The starting design is a nanobody that sits against a helical face of bacterioferretin, a Dps family protein from Rhodoferax antarcticus. All structures and outcomes here come from computer models assessed at the interface, and none has been measured.

Target sequence: MTSRSAHIQFTTAIERVPTIPGMSHWPMDGSASQHEVLGTLNDAMANAIVCLLRYRSHHFLARSARSYAAAWDFLDHSNNQQGHADLIAEQIVLLGGQPDFTPDKLLQQCRAEHTNDPTVTDMLSENLIAAHLLVDDYRQFIVFLRDAYPTTRRMLESILEVEQAHVVELAQLLQVESACAWPLRRGHESH

Starting binder sequence: QVQLQESGGGLVQAGGSLRLSCAASGTKFDIYKDGWYRQAPGKQREWVAGISSGGVLMYADFVKGRFTISRDNAKNTVFLQMNSLKPEDTAVYYCNRRFIRGGGFYRPWGKGTQVTVSS

Modelled complex:
Amino acid sequence: MTSRSAHIQFTTAIERVPTIPGMSHWPMDGSASQHEVLGTLNDAMANAIVCLLRYRSHHFLARSARSYAAAWDFLDHSNNQQGHADLIAEQIVLLGGQPDFTPDKLLQQCRAEHTNDPTVTDMLSENLIAAHLLVDDYRQFIVFLRDAYPTTRRMLESILEVEQAHVVELAQLLQVESACAWPLRRGHESH
Amino acid sequence: QVQLQESGGGLVQAGGSLRLSCAASGTKFDIYKDGWYRQAPGKQREWVAGISSGGVLMYADFVKGRFTISRDNAKNTVFLQMNSLKPEDTAVYYCNRRFIRGGGFYRPWGKGTQVTVSS
């Protein structure tokens, strides 16, 4: 029996509170070490690619179901995730690290549970939960960086703004799809 | 508040063409997704075409190859060029614009513009 709970296994490792050292682990009045920042950036980058792949898969499934509005949003969100991965990769290189796009790294970030033959409502619900958790992860990372890495922080803030918009778009589309009984006939059902 | 004005509809013979316009006013243009929808009598409103803020285009399969969406950001206007029109395209056409900023997700609908394709 497949769990369809809010279980978001394909989000970043920073989404999992136990996988990032807690606030007491990072100096609150000092700077994050470059090693720690690079590790977290690589986790975020890998998660962006996992999200890209999930959105791309959902785009084609929604298109096949003739849910074109959802398919369009999924395609756009997938493209945005690619852009986020590229922005993060550029920062990793700037800080002297090496971006890790290996399949093993991606698999470590991929914890999705799947419903066979998901409905468009299932896809929207899954993506909305993931988007909420991703917003929380980016907020925590930004707080973690404080003022020590201003260019990286500014890049993450630009990503956070887009992810917040994704949450809003997914929530609204889910409401429409869940209420997808716009009456087809004149009268009570057409309102 | 965003106000949308659709225009360009009318009566046309099958095989003909129309160009719909949707002007938006009353908003600051940071990032938009623009879409066209249609609704025939007794049917659900259905998505026709969209263009994202990054310029990514998509069409419903039933209009692909016949319809073209485009946008003029300077005029804050989105267009739908409709060629090779069929009687099945008869509907009221609505535009919709989505905002990333400005207090949430807007989905305003205008009055639409009637397109009638005679056989």
């Amino acid at each position: 029996m497949t769990s369809r709970s809010a279980h978001i296994q394909f989000t970043t490792a920073i989404e999992r509170v136990p996988t990032i050292p807690g606030m007491s682990h990072w100096p609150m009045d000092g700077s994050a070490s470059q090693h720690e920042v690079l590790g977290t950036l690589n986790d975020a980058m890998a998660n962006a690619i996992v999200c890209l792949l999930r959105y791309r898969s959902h785009h084609f499934l929604a298109r096949s179901a003739r849910s074109y509005a959802a398919a369009w949003d999924f395609l756009d969100h997938s493209n945005n995730q690619q852009g986020h991965a590229d922005l993060i990769a550029e920062q990793i290189v700037l800080l002297g690290g090496q971006p890790d796009f290996t399949p093993d790294k991606l698999l470590q970030q991929c914890r999705a549970e799947h419903t066979n033959d998901p409905t468009v409502t299932d896809m929207l619900s899954e993506n909305l939960i993931a988007a909420h958790l991703l917003v929380d992860d980016y907020r925590q990372f930004i707080v973690f960086l404080r003022d020590a890495y201003p260019t990286t922080r500014r890049m993450l803030e630009s990503i956070l703004e887009v992810e917040q918009a994704h949450v809003v778009e997914l929530a609204q589309l889910l409401q429409v799809e869940s209420a997808c009984a716009w009456p087809l006939r004149r009268g009570h059902e057409s309102h | 508040q965003v106000q949308l004005q659709e225009s360009g509809g009318g009566l046309v013979q099958a095989g003909g063409s129309l160009r719909l316009s949707c002007a938006a006013s009353g908003t600051k243009f940071d990032i938009y997704k623009d879409g066209w929808y249609r609704q025939a009598p007794g049917k659900q409103r259905e998505w026709v075409a969209g263009i994202s803020s990054g310029g990514v285009l998509m069409y419903a399969d039933f209009v692909k190859g016949r319809f073209t969406i485009s946008r003029d950001n300077a005029k804050n206007t989105v267009f739908l060029q409709m060629n090779s029109l069929k009687p099945e395209d008869t509907a009221v056409y609505y535009c919709n614009r989505r905002f990333i900023r400005g207090g949430g997700f807007y989905r305003p609908w205008g009055k639409g513009t009637q397109v009638t394709v005679s056989s």

Numbering is sequential along each chain rather than by an antibody scheme, and every mutation is in the binder.

The binder's framework residues Trp47, Ala60, Asp61 and Phe62 gather around target Tyr68, and Asp61 also forms a salt bridge with target Arg63. From CDR2, Met58 lies against a patch that includes target Trp72. Lys33 in CDR1 and Arg98 in CDR3 meet acidic target side chains, while Ile100 and Phe105 in CDR3 cover the helical stretch from target Ala165 to Gln172. This design is the first running best, against which mutants are compared.

## Mutant 1

Can I order Ile51Phe with Met58Lys without worrying about losing binding?

Prediction: No, binding likely drops sharply. In CDR2, Ile51 only grazes target Trp72, but Met58 packs against target His59, Arg63, Tyr68, Ala71 and Trp72. The mutant cannot be placed reliably. A positive charge may suit this largely aromatic patch poorly, especially beside Arg63, though the bulkier Phe51 could also contribute.

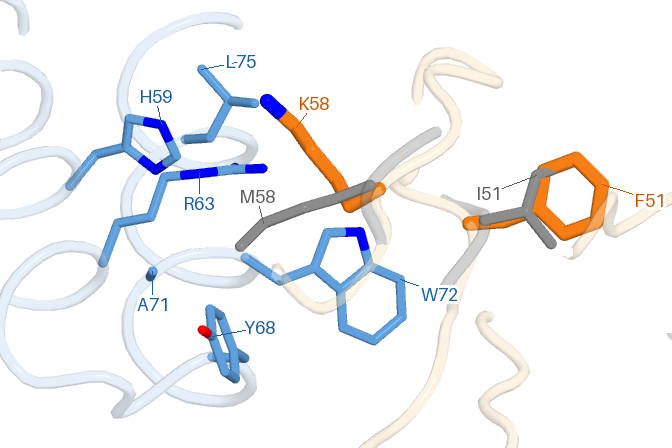
Met58Lys and Ile51Phe are laid onto the earlier pose near target Arg63, Tyr68 and Trp72, with old side chains gray, new ones orange and target residues blue. Each close-up shows one of several predicted models, with close polar atoms joined by dashes; the discussion ignores those that don't recur across predictions.

## Mutant 2

What's the binding verdict on Asp34Val with Phe105Ser?

Prediction: Unfavorable, with weaker binding. Asp34 in CDR1 hardly reaches target Trp72, whereas Phe105 rests on target Val168, Glu169 and Gln172. No dependable pose emerges. A small polar serine probably cannot replace the ring's nonpolar surface, but the two mutations are not separated.

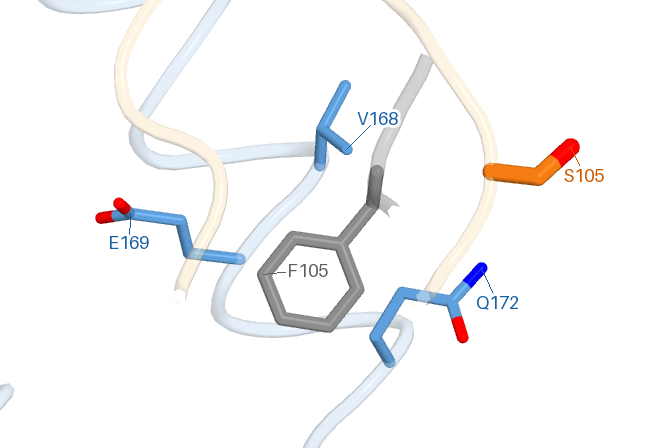
Phe105Ser is overlaid on the earlier pose beside target Val168, Glu169 and Gln172.

## Mutant 3

If the Gly50Ser and Arg101Gln mutant were made, would it lose grip on the target?

Prediction: Yes, its grip would loosen greatly. Gly50 in CDR2 just brushes target Trp72, and Arg101 in CDR3 has no lasting target contact. The mutant's placement is uncertain, and these sparse contacts do not explain the loss. Perhaps even serine needs more room than position 50 offers.

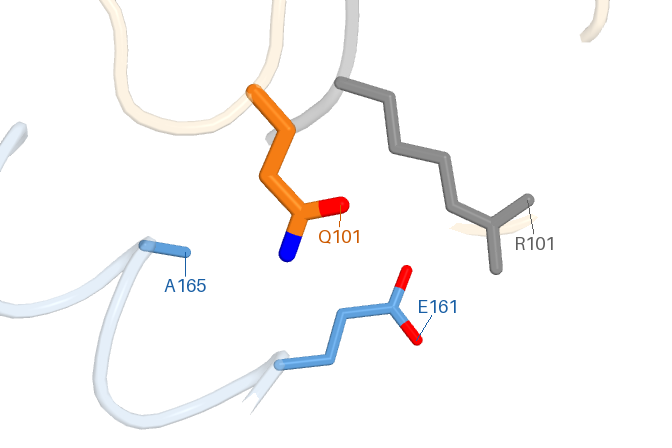
Arg101Gln is placed on the earlier pose with target Glu161 and Ala165.

## Mutant 4

Can I order Gly50Tyr with Val56Thr and expect to keep binding?

Prediction: No, binding likely falls steeply. Both positions are in CDR2, with Gly50 at the edge of target Trp72 and Val56 against target Leu75. The model settles on no convincing arrangement. Threonine is about the size of valine, so crowding by the large tyrosine is the likelier explanation.

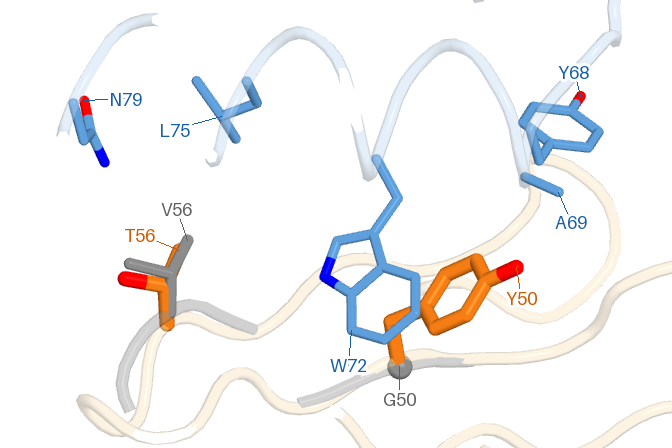
Val56Thr and Gly50Tyr are laid onto the earlier pose near target Tyr68, Trp72, Leu75 and Asn79.

## Mutant 5

What's the binding verdict on Ile31Leu with Phe105Leu?

Prediction: Favorable, with stronger binding. Ile31 in CDR1 had no consistent partner, but Leu31 reaches target Val162. Leu105 keeps the phenylalanine's contacts with target Val168, Glu169 and Gln172, so an aromatic ring seems unnecessary there. Binder Arg98 also gains a salt bridge to target Glu169. The added packing and charge pairing may both help, and the two leucines are carried forward in the new running best.

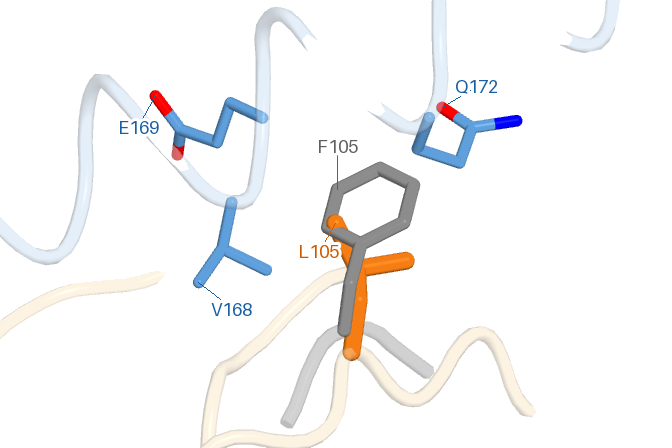
Phe105Leu is shown against target Val168, Glu169 and Gln172.

## Mutant 6

Would a mutant carrying Leu31Met and Ile100Leu lose its grip?

Prediction: Yes, its grip would loosen markedly. Met31 still meets target Val162. In CDR3, Leu100 keeps target Ala165 but trades Val168 for Glu169. Binder Leu105 loses its packing on target Val168 and Glu169, and binder Val56 loses target Asp76. Moving the side-chain branch at position 100 may unsettle the loop's fit, although Met31 could share the blame.

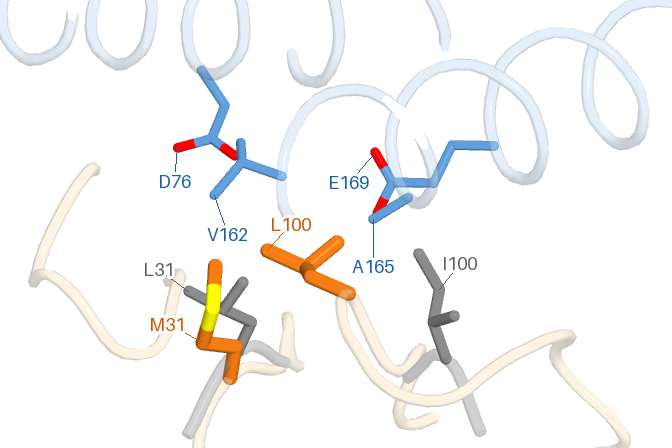
Ile100Leu and Leu31Met appear with target Val162, Ala165 and Glu169, the old binder laid onto the new pose.

## Mutant 7

Can I order Gly50Leu with Leu57Met without risking binding?

Prediction: No, binding likely drops a long way. In CDR2, Gly50 lightly touches target Trp72, and Leu57 skims target Trp72 and Leu75. The mutant has no trustworthy pose. Serine, tyrosine and leucine at position 50 have each accompanied a large loss, suggesting that any side chain is unwelcome, though each came with a second mutation.

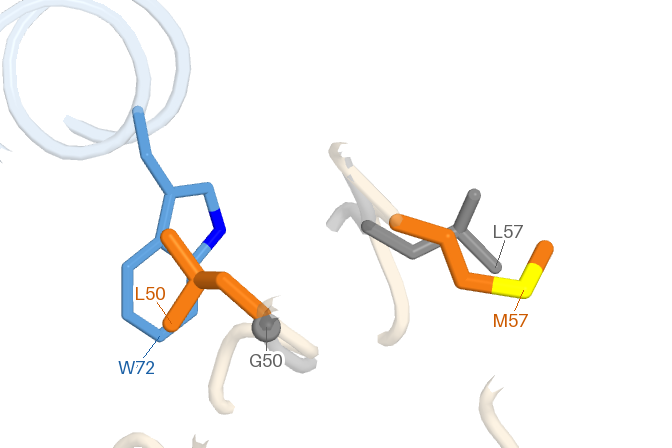
Leu57Met and Gly50Leu are overlaid on the earlier pose beside target Trp72.

## Mutant 8

What's the binding verdict on Lys33Asn with Leu105Met?

Prediction: Unfavorable, with weaker binding. Lys33 forms salt bridges with target Asp73, Asp76 and Glu169, while the short, neutral Asn33 keeps only its packing on target Trp72. Met105 leaves the leucine's three partners and merely grazes target Val162. The binder adopts a different pose, plausibly because it has lost a charged anchor between two target helices.

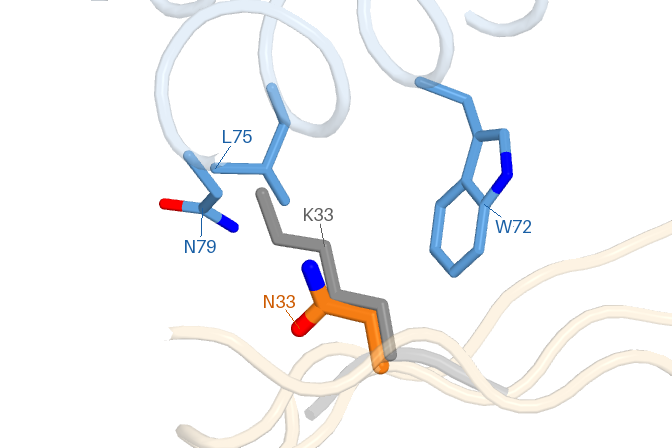
Lys33Asn is shown with target Trp72, Leu75 and Asn79, the old binder laid onto the new pose.

## Mutant 9

If the Ser52Val and Arg107Gln mutant were made, would it lose grip on the target?

Prediction: No, its grip stays about the same. In CDR2, Val52 replaces serine's hydrogen bond to target Asp76 with packing on target Trp72 and Asp76. In CDR3, Gln107 gives up arginine's faint contact with target Gln172. The pose shifts, parting binder Val56 from target Asp76 and Asn79, and binder Ile100 from target Val168. Gains and losses appear to cancel, and neither mutation is kept.

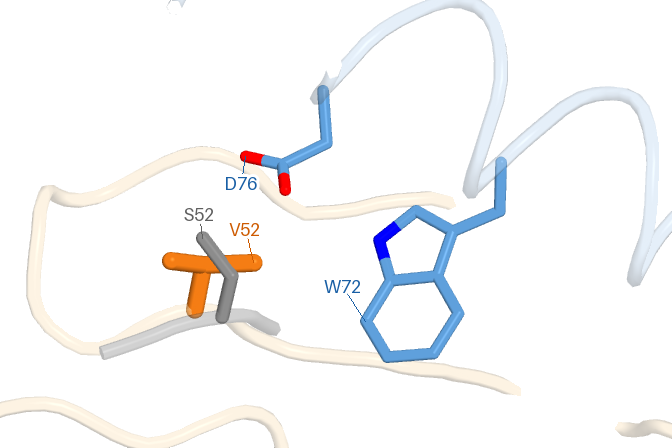
Ser52Val is shown next to target Trp72 and Asp76.

## Mutant 10

Can I order Gly103Gln with Arg107Gln without worrying about losing binding?

Prediction: No, binding likely drops. These CDR3 positions lose their slight contacts with target Val168 and Gln172, respectively. Binder Arg101 gains a salt bridge to target Glu161, and Ile100 gains packing on target Glu169. In CDR2, however, Ser52 loses its hydrogen bond to target Asp76, and Val56 leaves target Leu75 and Asn79. Replacing a flexible glycine may reshape CDR3 at the expense of CDR2's fit.

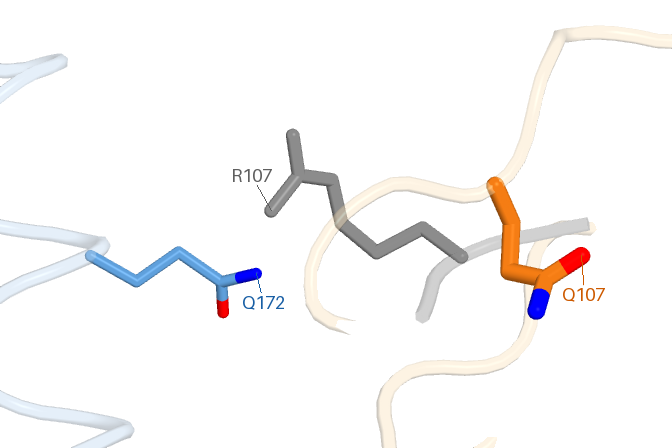
Arg107Gln is drawn with target Gln172.

## Mutant 11

What's the binding verdict on Ser52Trp with Met58Leu?

Prediction: Unfavorable, with much weaker binding. Tryptophan removes the hydroxyl that bonds to target Asp76, and the resulting pose is unreliable. Since the valine mutant managed without that hydroxyl, bulk is a more plausible problem at position 52. Branched Leu58 may also fail to follow methionine's path across target Tyr68 and Trp72.

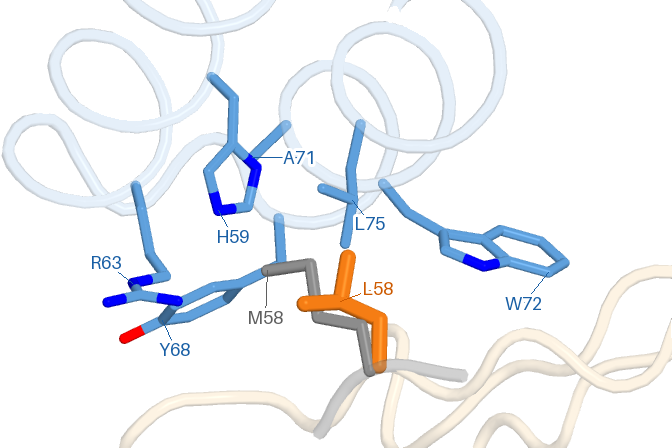
Met58Leu is placed on the earlier pose among target His59, Arg63, Tyr68, Ala71 and Trp72.

## Mutant 12

Would a mutant carrying Lys33Arg and Ile100Val lose its grip?

Prediction: Yes, its grip would loosen considerably. Arginine preserves the charge that pairs Lys33 with target Asp73, Asp76 and Glu169, and valine trims one carbon from the side chain on target Ala165 and Val168. Even so, no clear pose is found. Arginine's broad, flat tip may not fit where lysine's compact one does, though Val100 cannot be excluded here.

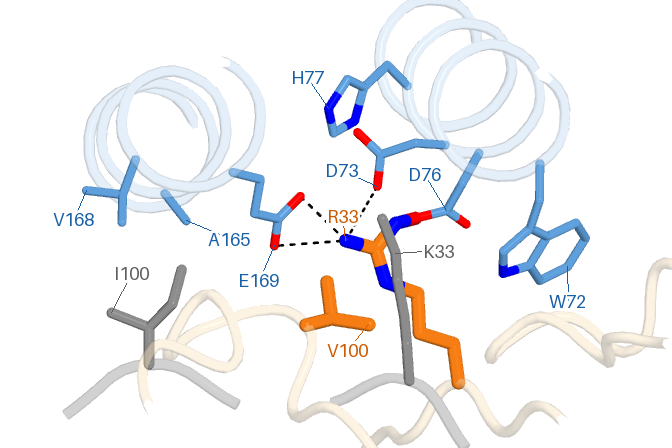
Lys33Arg and Ile100Val are shown with target Asp73, Asp76, Ala165, Val168 and Glu169.

## Mutant 13

Can I order Lys33Ala with Met58Tyr and expect to keep binding?

Prediction: No, binding likely falls sharply. Alanine cannot make lysine's salt bridges to the target's acidic cluster, and tyrosine puts a rigid ring where flexible methionine fitted against target Tyr68 and Trp72. The model cannot position the mutant with any certainty, and either change could be responsible.

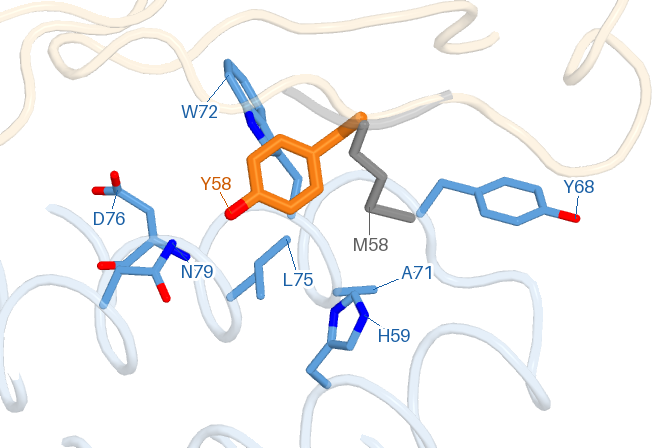
Met58Tyr is laid onto the earlier pose near target His59, Tyr68, Ala71 and Trp72.

## Mutant 14

What's the binding verdict on Gly54Ser with Arg107His?

Prediction: Favorable, with stronger binding. Gly54 in CDR2 had no regular contact, while Ser54 brings a hydroxyl to the edge of target Asp76 and Asn80. His107 grazes target Gln172 as arginine did. Binder Arg98 and Leu105 lose their respective salt bridge and packing with target Glu169, so the contacts only partly explain the gain. Both mutations join the running best.

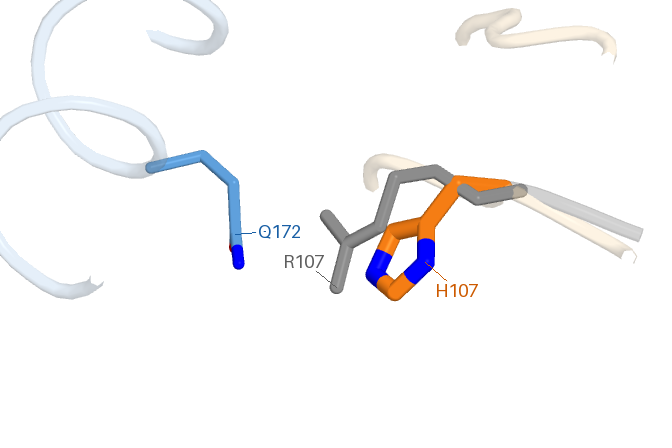
Arg107His is shown beside target Gln172.

## Mutant 15

If the Arg98Ser and Ile100Val mutant were made, would it lose grip on the target?

Prediction: Yes, its grip would loosen. Ser98 lacks arginine's salt bridge to target Asp73 and only brushes target Glu169. Val100 skims target Glu161, Val162 and Ala165 instead of packing on Ala165 and Val168. The pose shifts, and binder Leu105 leaves target Gln172. Losing the charge pair may let CDR3 slide.

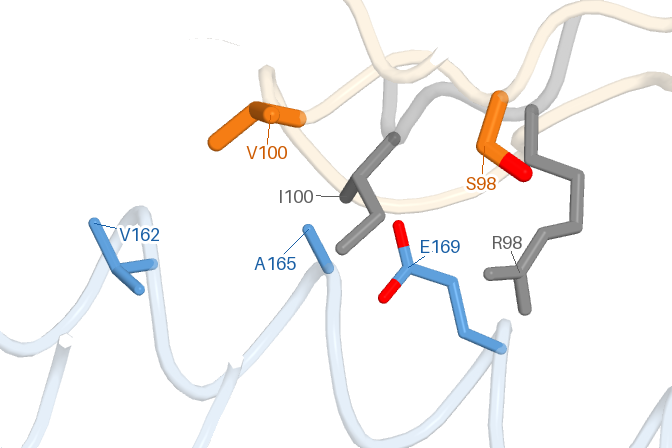
Ile100Val and Arg98Ser appear with target Val162, Ala165 and Glu169, the old binder laid onto the new pose.

## Mutant 16

Can I order Ser52Lys with Arg98Gln without risking binding?

Prediction: No, binding likely drops steeply. The mutations remove serine's hydroxyl at target Asp76 and arginine's charge at target Asp73, and no credible pose results. Lysine might seem a good partner for aspartate, but like tryptophan it may be too large for position 52. Neutral Gln98 could also account for the loss.

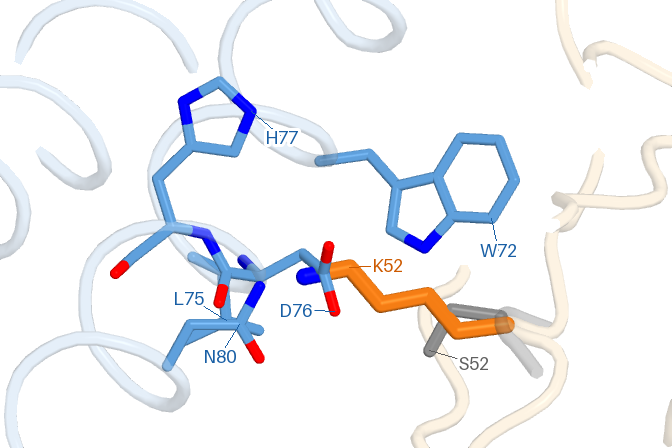
Ser52Lys is overlaid on the earlier pose near target Trp72, Asp76 and Asn80.

## Mutant 17

What's the binding verdict on Val56Thr with Ile100Val?

Prediction: Favorable, with stronger binding. Thr56 retains valine's packing on target Leu75 and Asp76 and adds hydrogen bonds to target Asp76 and Asn79. Its methyl and hydroxyl seem well matched to this mixed surface. Val100 keeps isoleucine's contacts with target Ala165 and Val168. Both mutations are carried forward, which suggests that their earlier partners, Gly50Tyr, Lys33Arg and Arg98Ser, were the main liabilities in those mutants.

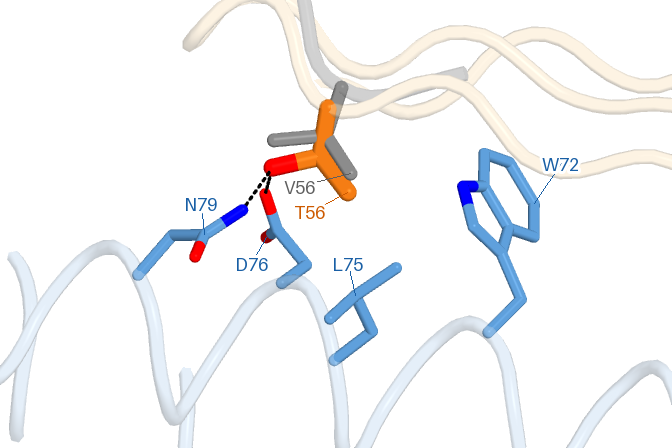
Val56Thr is shown with target Trp72, Leu75, Asp76 and Asn79.

## What this target wants

The best design overall is mutant 17, which carries Ile31Leu, Gly54Ser, Val56Thr, Ile100Val, Phe105Leu and Arg107His. It is predicted to bind far better than the start, with a confidently modelled interface.

Final binder sequence: QVQLQESGGGLVQAGGSLRLSCAASGTKFDLYKDGWYRQAPGKQREWVAGISSSGTLMYADFVKGRFTISRDNAKNTVFLQMNSLKPEDTAVYYCNRRFVRGGGLYHPWGKGTQVTVSS

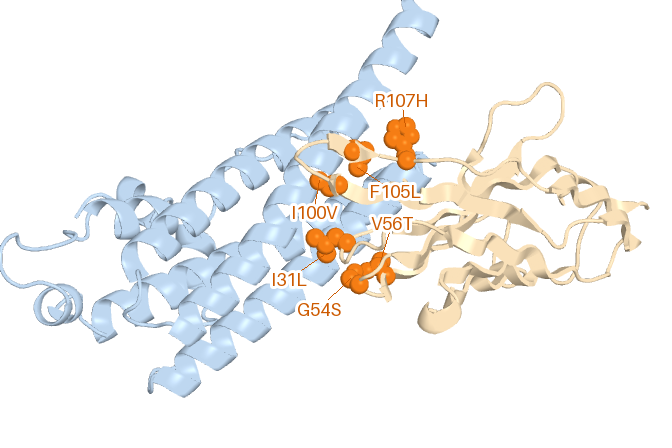
The whole final complex shows the target in pale blue, the binder in pale orange and side chains that differ from the start as orange spheres.

The predictions favor positive charge facing the target's acidic cluster: binder Lys33 for Asp73, Asp76 and Glu169, and binder Arg98 for Asp73. They also favor flexible Met58 on the patch around target Tyr68 and Trp72. Framework residues Trp47, Ala60, Asp61 and Phe62 support that patch but were never varied.

In CDR2, small hydroxyl-bearing side chains are favored. In the final model, Ser52, Ser54 and Thr56 all hydrogen-bond to target Asp76, with Ser54 also reaching target Asn80 and Thr56 reaching target Asn79. On the other helix, moderate nonpolar side chains fit: binder Leu31 on target Glu161 and Val162, Val100 on target Ala165 and Val168, and Leu105 on target Gln172.

The predictions argue against replacing binder Gly50, putting a large side chain at position 52, removing the charge at 98, or exchanging Lys33 or Met58 even for similar residues. Because every mutant changed two positions, these preferences remain inferences from paired mutations.